# Nanobody mutants against a DUF2267 protein

The target was a DUF2267 domain-containing protein from Actinomycetes, possibly a single domain of it.

Target sequence: MKYNEFIEAVAGRVGGSQDEAAVLAVAVLATLAERLTADEAHDLSSELPKALQGPLRGRRSRPAEAFGVDEFVRRVAERAGVGPDRARVGTRAVFATLHEAVSGGEFRDVVAQLPPEFADLIETVPRHTRAPG

Starting nanobody, numbered sequentially and not by an antibody scheme: QVQLVESGGGLAQAGGSLRLSCAASGRTDDLQTFAWFRQPPGKEREFVAAGFRNVDFYYYADSVKGRFTISRDNAKNTVYLQMNSLKPEDTAVYYCAANDEYYANIAKKYQYWGQGTQVTVSS

Modelled complex:
């Protein structure tokens, strides 16, 4: 998936501008880099467009932190400069877009490092709302 | 260590233009976010514009959108702020800021700051 396609997919899921989607994508990836082992963050980054690899390749030898979903969302909100509800929506949108962008094996490896409380953040998020038939 | 040096401030009339520069030196390869903030007289420092390294977009405070343009020259390690259609409320000390982590518009999260350059807009 190319950078523009990734950002458009996030924007479609959050119902926002491409600028906001890019800020949210970077914030989620940078937070994910803190939650995953360095090896897993690097493996994930290798399946993303170059413009999105930097947030996942931050500190080289920092150990993975063990925080849950509420702290994850709080860090995303802080990085993106948005409220916690918008950060949660953005986090779900970025995870759904990652699921499309990377191999099924790589996505499962990422999910395997997250505690079960992340299940709500990982569920599929539609790109746009469709009126009922 | 990273050092940031702003230049290009000064006096302008309302409706006029100024271009600010921020030259970065030192260990600049690790910088991931760069931004402009400003501090109006008697007010707290506020966000103006920012961008991320290796991400091809920039974003702006609503108060400057359409009037200010941030840009960069990677070869010179320099970030610019083109300020058009200046208003008296744009009067402030303008600060360049950078961080080796990804933060958007929260000033207290930025590690490196320039000394500031004064912009004064009069009628």
């Amino acid at each position: 998936m190319k950078y523009n396609e990734f950002i458009e997919a996030v924007a479609g899921r959050v119902g926002g501008s491409q600028d906001e989607a890019a800020v949210l994508a970077v914030a989620v990836l940078a937070t994910l880099a803190e939650r995953l082992t360095a090896d897993e963050a690097h493996d994930l980054s290798s399946e993303l467009p170059k413009a999105l690899q930097g947030p996942l390749r931050g500190r080289r030898s920092r150990p993975a932190e063990a925080f849950g979903v509420d702290e994850f969302v709080r860090r995303v909100a802080e990085r993106a400069g948005v409220g916690p509800d918008r950060a949660r929506v953005g986090t779900r949108a970025v995870f759904a877009t990652l699921h499309e962008a990377v191999s099924g094996g790589e996505f499962r490896d990422v999910v395997a490092q997250l505690p079960p409380e992340f299940a709500d953040l990982i569920e599929t998020v539609p790109r746009h709302t469709r009126a009922p038939g | 260590q990273v050092q940031l040096v702003e230049s290009g401030g000064g006096l302008a009339q309302a409706g006029g233009s100024l271009r600010l520069s921020c030259a970065a030196s030192g260990r600049t390869d690790d910088l991931q976010t760069f931004a402009w903030f400003r501090q109006p007289p008697g007010k707290e420092r506020e966000f103006v514009a920012a961008g991320f390294r290796n991400v091809d977009f920039y974003y702006y405070a609503d108060s400057v959108k359409g009037r200010f343009t941030i840009s960069r020259d990677n070869a010179k390690n320099t970030v610019y702020l083109q300020m058009n259609s200046l208003k008296p409320e744009d009067t402030a000390v303008y600060y360049c800021a950078a961080n080796d982590e990804y933060y958007a518009n929260i000033a207290k999260k930025y590690q490196y700051w320039g000394q500031g350059t004064q912009v004064t807009v009069s009628s």

Every structure and binding outcome described here was computed, not measured.

## Y103E and A104M

The predicted effect of Y103E and A104M on binding was detrimental. They put an acid and a longer hydrophobic side chain into the binder's CDR3. Neither the starting design nor the mutant could be placed reliably on the target, so contacts offered no explanation.

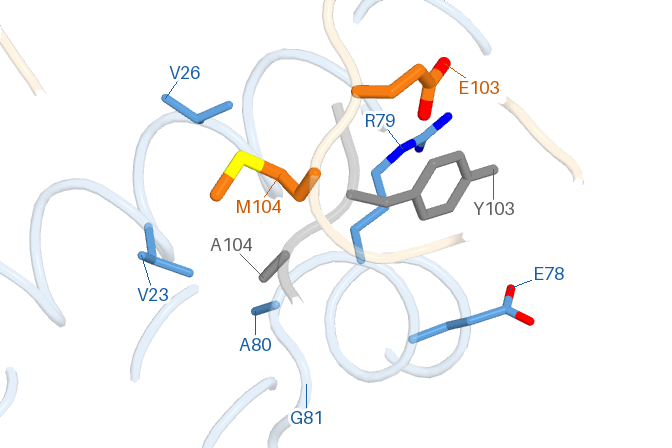
Y103E and A104M near target Val23, Val26, Glu78 and Arg79, with old side chains in gray, new ones in orange and target residues in blue. Only one of the repeated predictions is pictured each time, with dashes for its possible hydrogen bonds; the text goes by what most predictions agree on, which may be fewer bonds.

## Y102W

The Y102W mutant was predicted to be affinity-reducing. It enlarged an aromatic ring in CDR3, but the binding mode remained uncertain, and the starting design stayed the current lead.

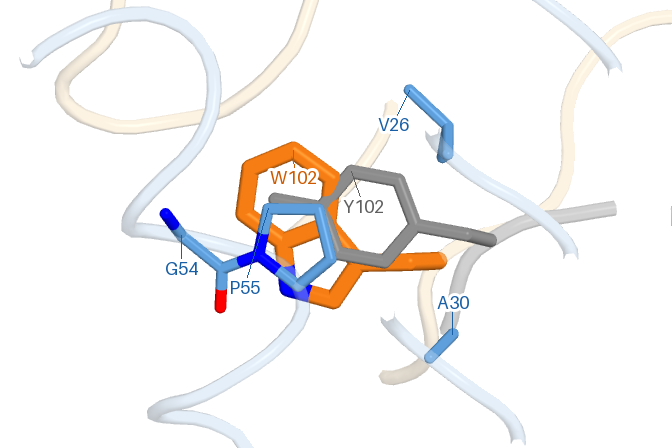
Y102W with target Val26, Ala30, Gly54 and Pro55.

## F52Y and E101D

Relative to the current lead, F52Y and E101D made the predicted interaction much stronger. A well-defined complex emerged, with Tyr52 in CDR2 resting against target Val26. Asp101 in CDR3 formed a salt bridge with target Arg79, although it also lay near the negatively charged Glu34. This mutant alone could not apportion the credit, and both mutations were carried forward.

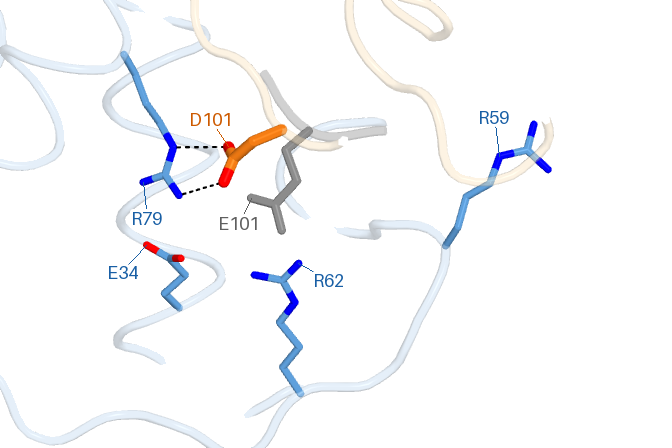
E101D with target Glu34, Arg59, Arg62 and Arg79.

## F57R and Y102L

With F57R and Y102L applied, predicted binding went down sharply. Binder Phe57 had lain against target Asp19, Ala22 and Val23, while Tyr102 had covered Val26, Ala30 and Pro55. Without these rings, the model no longer settled on a binding mode. Their largely nonpolar helical surface may have been poorly served by a charged arginine, a smaller leucine, or both.

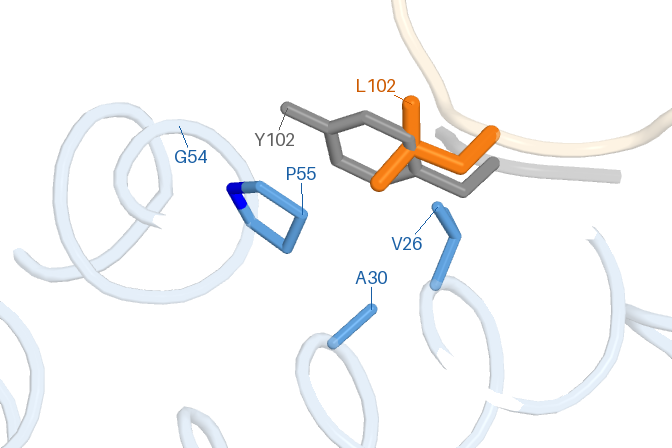
Y102L with target Val26, Ala30, Gly54 and Pro55.

## D29W and Y102Q

D29W and Y102Q had a strongly detrimental effect on modelled binding. Position 29 in CDR1 made no lasting contact with either side chain. Gln102 still reached target Val26 and Ala30, but not Pro55. Binder Val55 also lost target Pro55, and binder Tyr59 lost Asp19. Trading a ring for a polar amide at 102 was the likelier cause, though it was not tested alone.

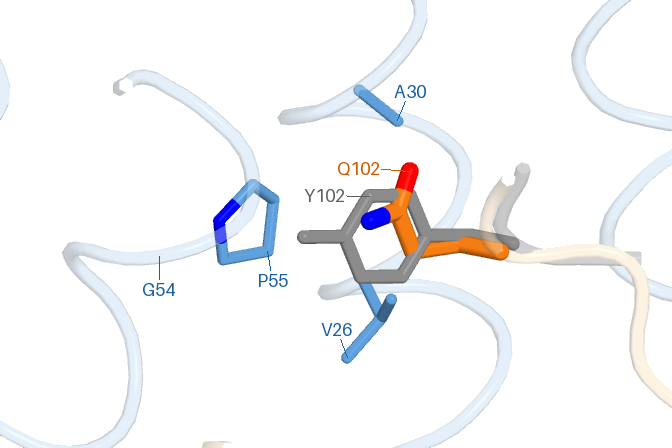
Y102Q with target Val26, Ala30, Gly54 and Pro55.

## Y59Q and Y103L

The mutant carrying Y59Q and Y103L was predicted to be strongly affinity-reducing. In CDR2, Tyr59 had touched target Asp19 and Val23, whereas glutamine kept only Val23. In CDR3, Tyr103 had lain along target Glu78 and Arg79, whereas leucine only grazed Arg79. Flat rings can cover the carbon stems of long charged residues, which may explain part of the loss.

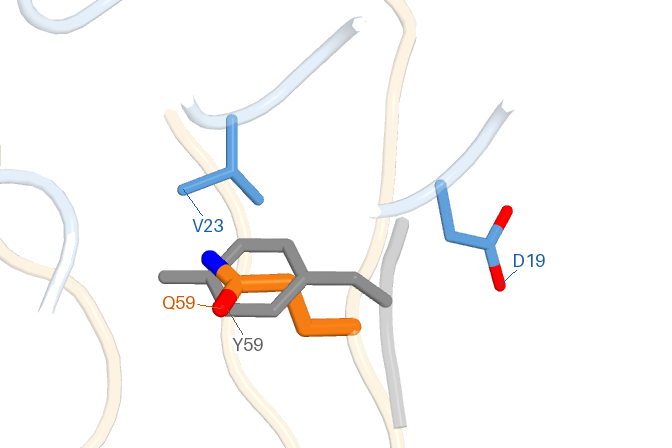
Y59Q with target Asp19 and Val23.

## D56P

Compared with the current lead, D56P strengthened the predicted interaction. Asp56 in CDR2 had only brushed target Ala51, but proline nestled against both Ala51 and Tyr3. Binder Val55 moved from target Pro55 to Tyr3, and binder Tyr59 lost Asp19. A nonpolar ring probably suited the Tyr3 surface better than a carboxylate did. D56P was kept.

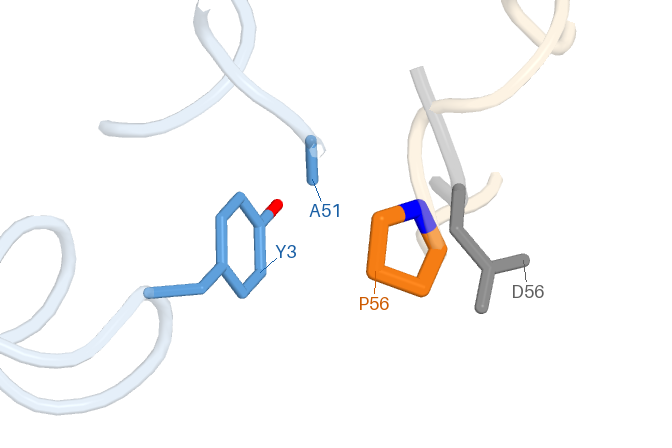
D56P with target Tyr3 and Ala51.

## P56M and N105T

Applying P56M and N105T greatly lowered predicted binding. Met56 lost proline's contact with target Tyr3 and barely reached Ala51. In CDR3, Asn105 had lightly touched target Ala80 and Gly81, and threonine retained only a faint contact with Gly81. The larger contact change was at 56, suggesting that a flexible hydrophobic chain could not stand in for the ring, but N105T may have contributed.

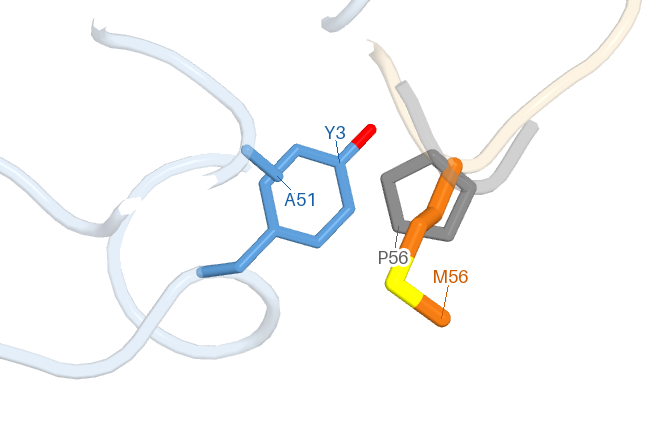
P56M with target Tyr3 and Ala51.

## D101Y

The effect of D101Y on computed binding was highly detrimental. Tyrosine gave up the salt bridge to target Arg79 and only skimmed that residue and Glu34. The charge pair appeared to be worth more than any relief from repulsion by Glu34.

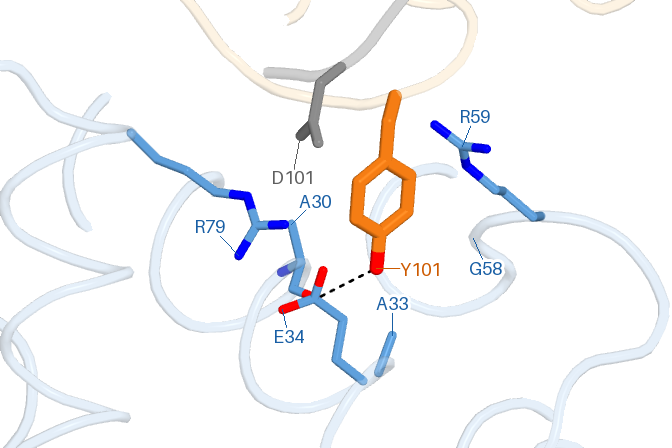
D101Y with target residues including Glu34, Arg59 and Arg79.

## Y58H

The prediction classed Y58H as affinity-neutral. Both tyrosine and histidine at this CDR2 position made only glancing contact with target Asp19, so there was apparently little to gain or lose. The current lead kept Tyr58.

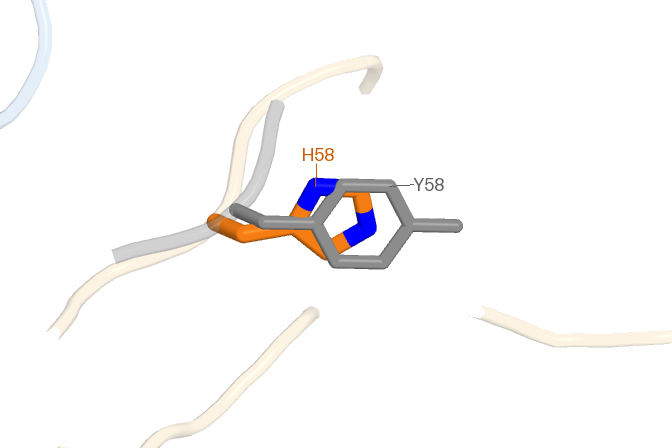
Y58H, with no target residue close enough to be drawn.

## D101E

Relative to the current lead, D101E made the modelled interaction much weaker. The contacts did not explain this: glutamate kept the salt bridge to target Arg79, added one to Arg59 and no longer sat close to Glu34. Its extra length and flexibility may have carried a cost. This mutation undid E101D on its own, showing that a negative charge was not enough here.

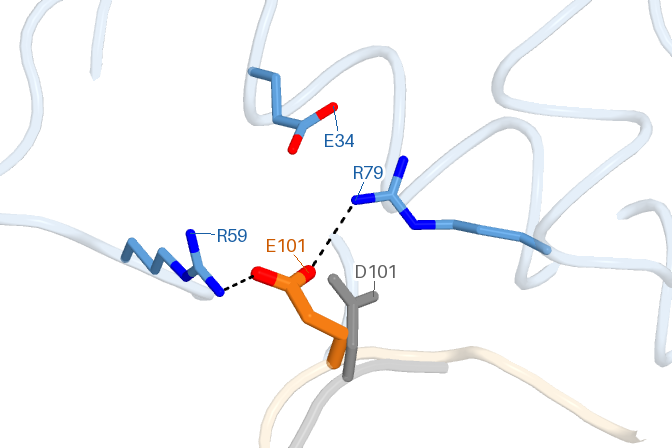
D101E with target Glu34, Arg59 and Arg79.

## F57N

When F57N was applied, predicted binding went up. Phe57 had been leaning on target Ala22 and Val23. Asparagine kept Ala22, settled against Tyr3, and hydrogen-bonded to Tyr3 and Asp19. Binder Tyr52 gained Val23, while Pro56 lost target Ala51 and binder Lys65 lost a salt bridge to Asp19.

A small amide seemed to suit the polar groups bordering this hydrophobic patch, with Tyr52 covering the valine that phenylalanine had left. F57N joined the current lead.

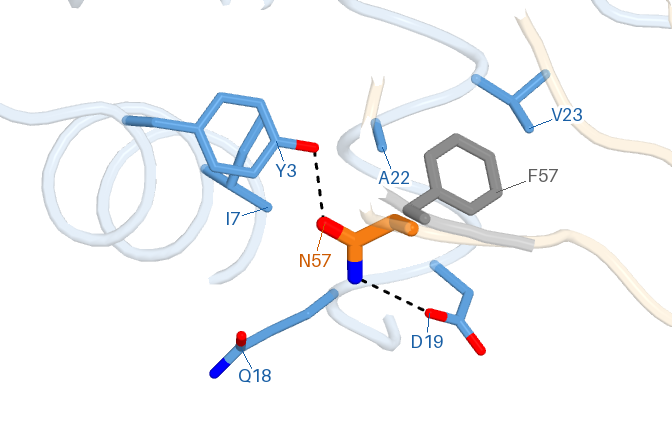
F57N with target residues including Tyr3, Asp19, Ala22 and Val23.

## N54G and Y58N

The combined effect of N54G and Y58N on predicted binding was neutral. Before and after, these CDR2 positions only grazed the target, 54 at Ala51 and 58 at Asp19. Binder Tyr59 regained Asp19 without evident benefit. Both mutated positions seemed peripheral, and neither mutation was kept.

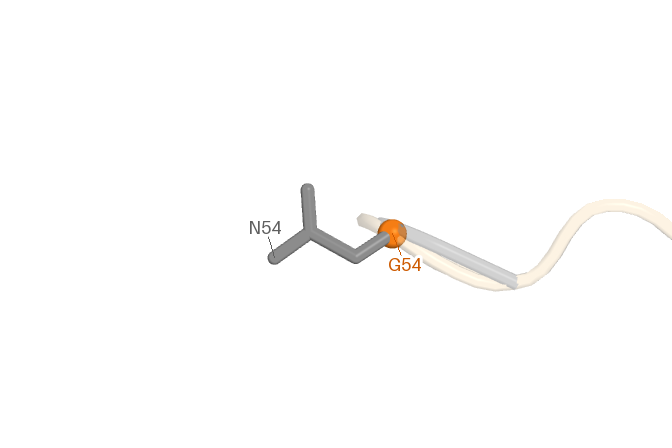
N54G, with no target residue close enough to be drawn.

## D101Y and N105K

The D101Y and N105K mutant came out as affinity-reducing in the prediction. At 101, a backbone hydrogen bond to target Arg79 replaced the salt bridge. Lys105 preserved the hydrogen bond that Asn105 now made to the backbone of target Gly81, and also pressed against that residue. The loss was smaller than with D101Y alone, but the current lead had changed since then, so lysine could not be credited with softening it.

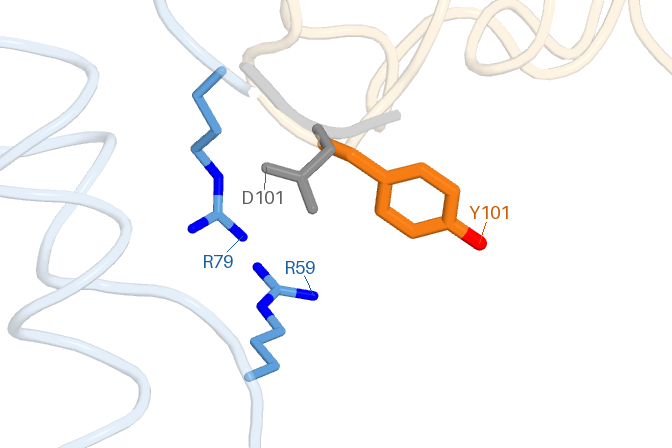
D101Y with target Arg59 and Arg79.

## P56Y

P56Y left the predicted interaction neither stronger nor weaker than in the current lead. Tyrosine kept proline's contact with target Tyr3 and reached Ala51, and both it and binder Asn57 gained backbone hydrogen bonds with Tyr3. Proline's rigidity therefore seemed dispensable, provided the side chain still lay against Tyr3. The added contacts brought no clear advantage, and Pro56 stayed.

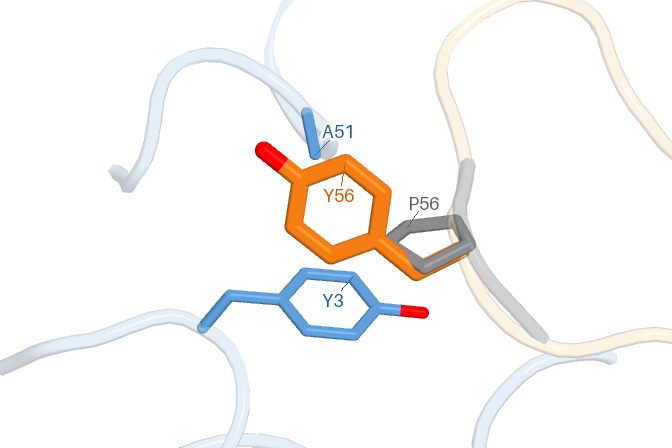
P56Y with target Tyr3 and Ala51.

## N54K and V55S

With N54K and V55S in the binder, predicted binding went down. Lys54, like asparagine, scarcely reached target Ala51. Ser55 exchanged valine's nonpolar contact with target Tyr3 for a hydrogen bond. Leaving that ring less covered was a plausible cause, although the new positive charge could not be ruled out.

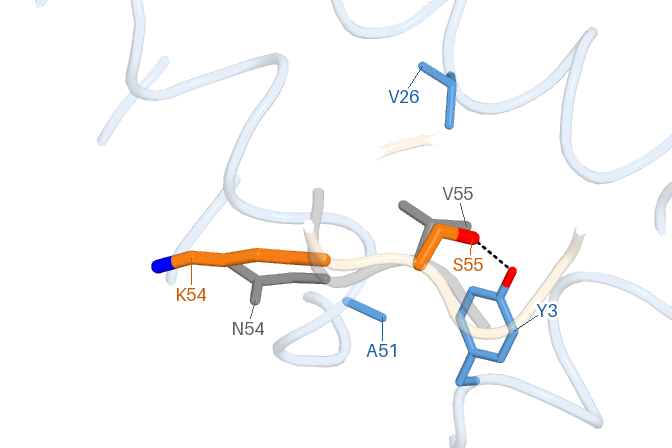
V55S and N54K with target Tyr3, Val26 and Ala51.

## Y52F

Y52F had a neutral effect on modelled binding. Phenylalanine covered target Val23 and Val26 just as tyrosine had, so the hydroxyl appeared unnecessary. Together with the cost of D101E, this reversion pointed to E101D as the main source of the gain from F52Y and E101D. Tyr52 was retained.

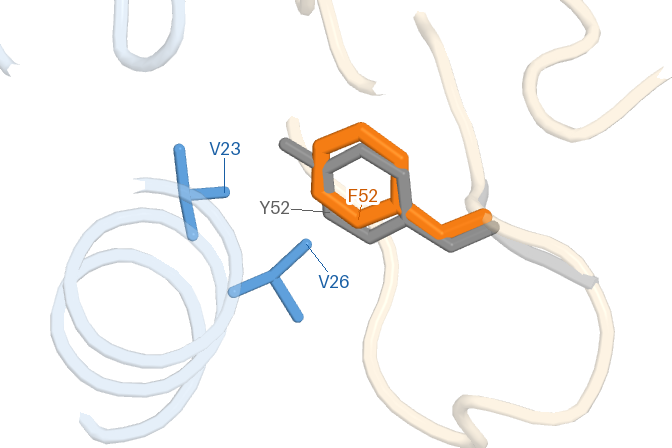
Y52F with target Val23 and Val26.

## I106A

I106A was predicted to be affinity-neutral. Ile106 in CDR3 had rested against target Glu78, and alanine made no stable contact, while binder Ala104 gained one with target Ala80. Either the isoleucine contributed little or the new contact offset its loss. The current lead was unchanged.

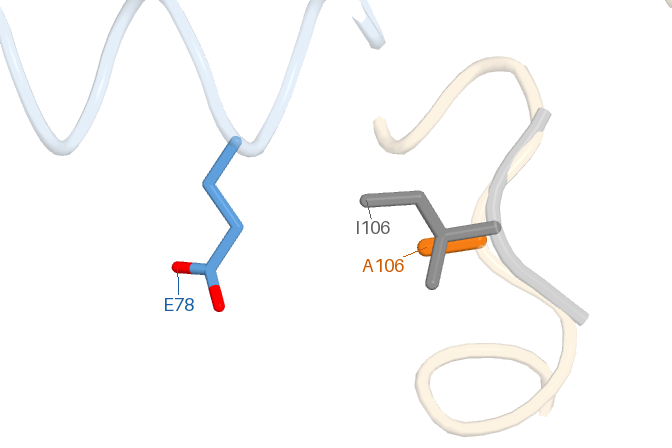
I106A with target Glu78.

## Final design

The best design overall carried F52Y, D56P, F57N and E101D. It was predicted to bind far better than the starting nanobody, through a confidently modelled interface formed by CDR2 and CDR3.

Final sequence: QVQLVESGGGLAQAGGSLRLSCAASGRTDDLQTFAWFRQPPGKEREFVAAGYRNVPNYYYADSVKGRFTISRDNAKNTVYLQMNSLKPEDTAVYYCAANDDYYANIAKKYQYWGQGTQVTVSS

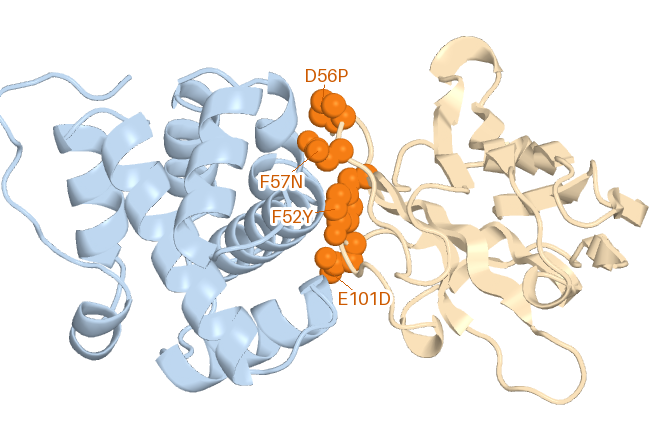
The whole final complex, with the target in pale blue, the binder in pale orange and side chains that differ from the start as orange spheres.

## What this target wants from a binder

The predictions favored aspartate at binder position 101, paired with target Arg79. Both glutamate and tyrosine were much poorer there, even though aspartate sat near target Glu34.

Over the nonpolar helical surface, they favored aromatic rings. Tyrosine or phenylalanine at 52 covered target Val23 and Val26, and Tyr59 also touched Val23. Tyr102 covered target Val26, Ala30 and Pro55 and hydrogen-bonded to the Gly54 backbone. Tryptophan at 102 fared worse in the starting design, so a larger ring offered no evident help.

Around target Tyr3, the models favored nonpolar contact from Val55 and from proline or tyrosine at 56. At 57, they preferred asparagine, hydrogen-bonded to target Tyr3 and Asp19, over phenylalanine.

Along target Glu78 to Gly81, binder Tyr103 lay against Glu78 and Arg79, Ala104 and Asn105 hydrogen-bonded to the backbone, and Lys109 formed a salt bridge with Glu78. None of these binder residues was tested alone. Positions 54, 58 and 106 tolerated smaller side chains without a predicted gain.

The clearest things to avoid were replacing Asp101 and returning to aspartate at 56. Non-aromatic residues at 59, 102 or 103, serine at 55, methionine at 56 and arginine at 57 also appeared in poorer mutants, though always alongside another mutation. Extra salt bridges or hydrogen bonds did not by themselves guarantee better predicted binding.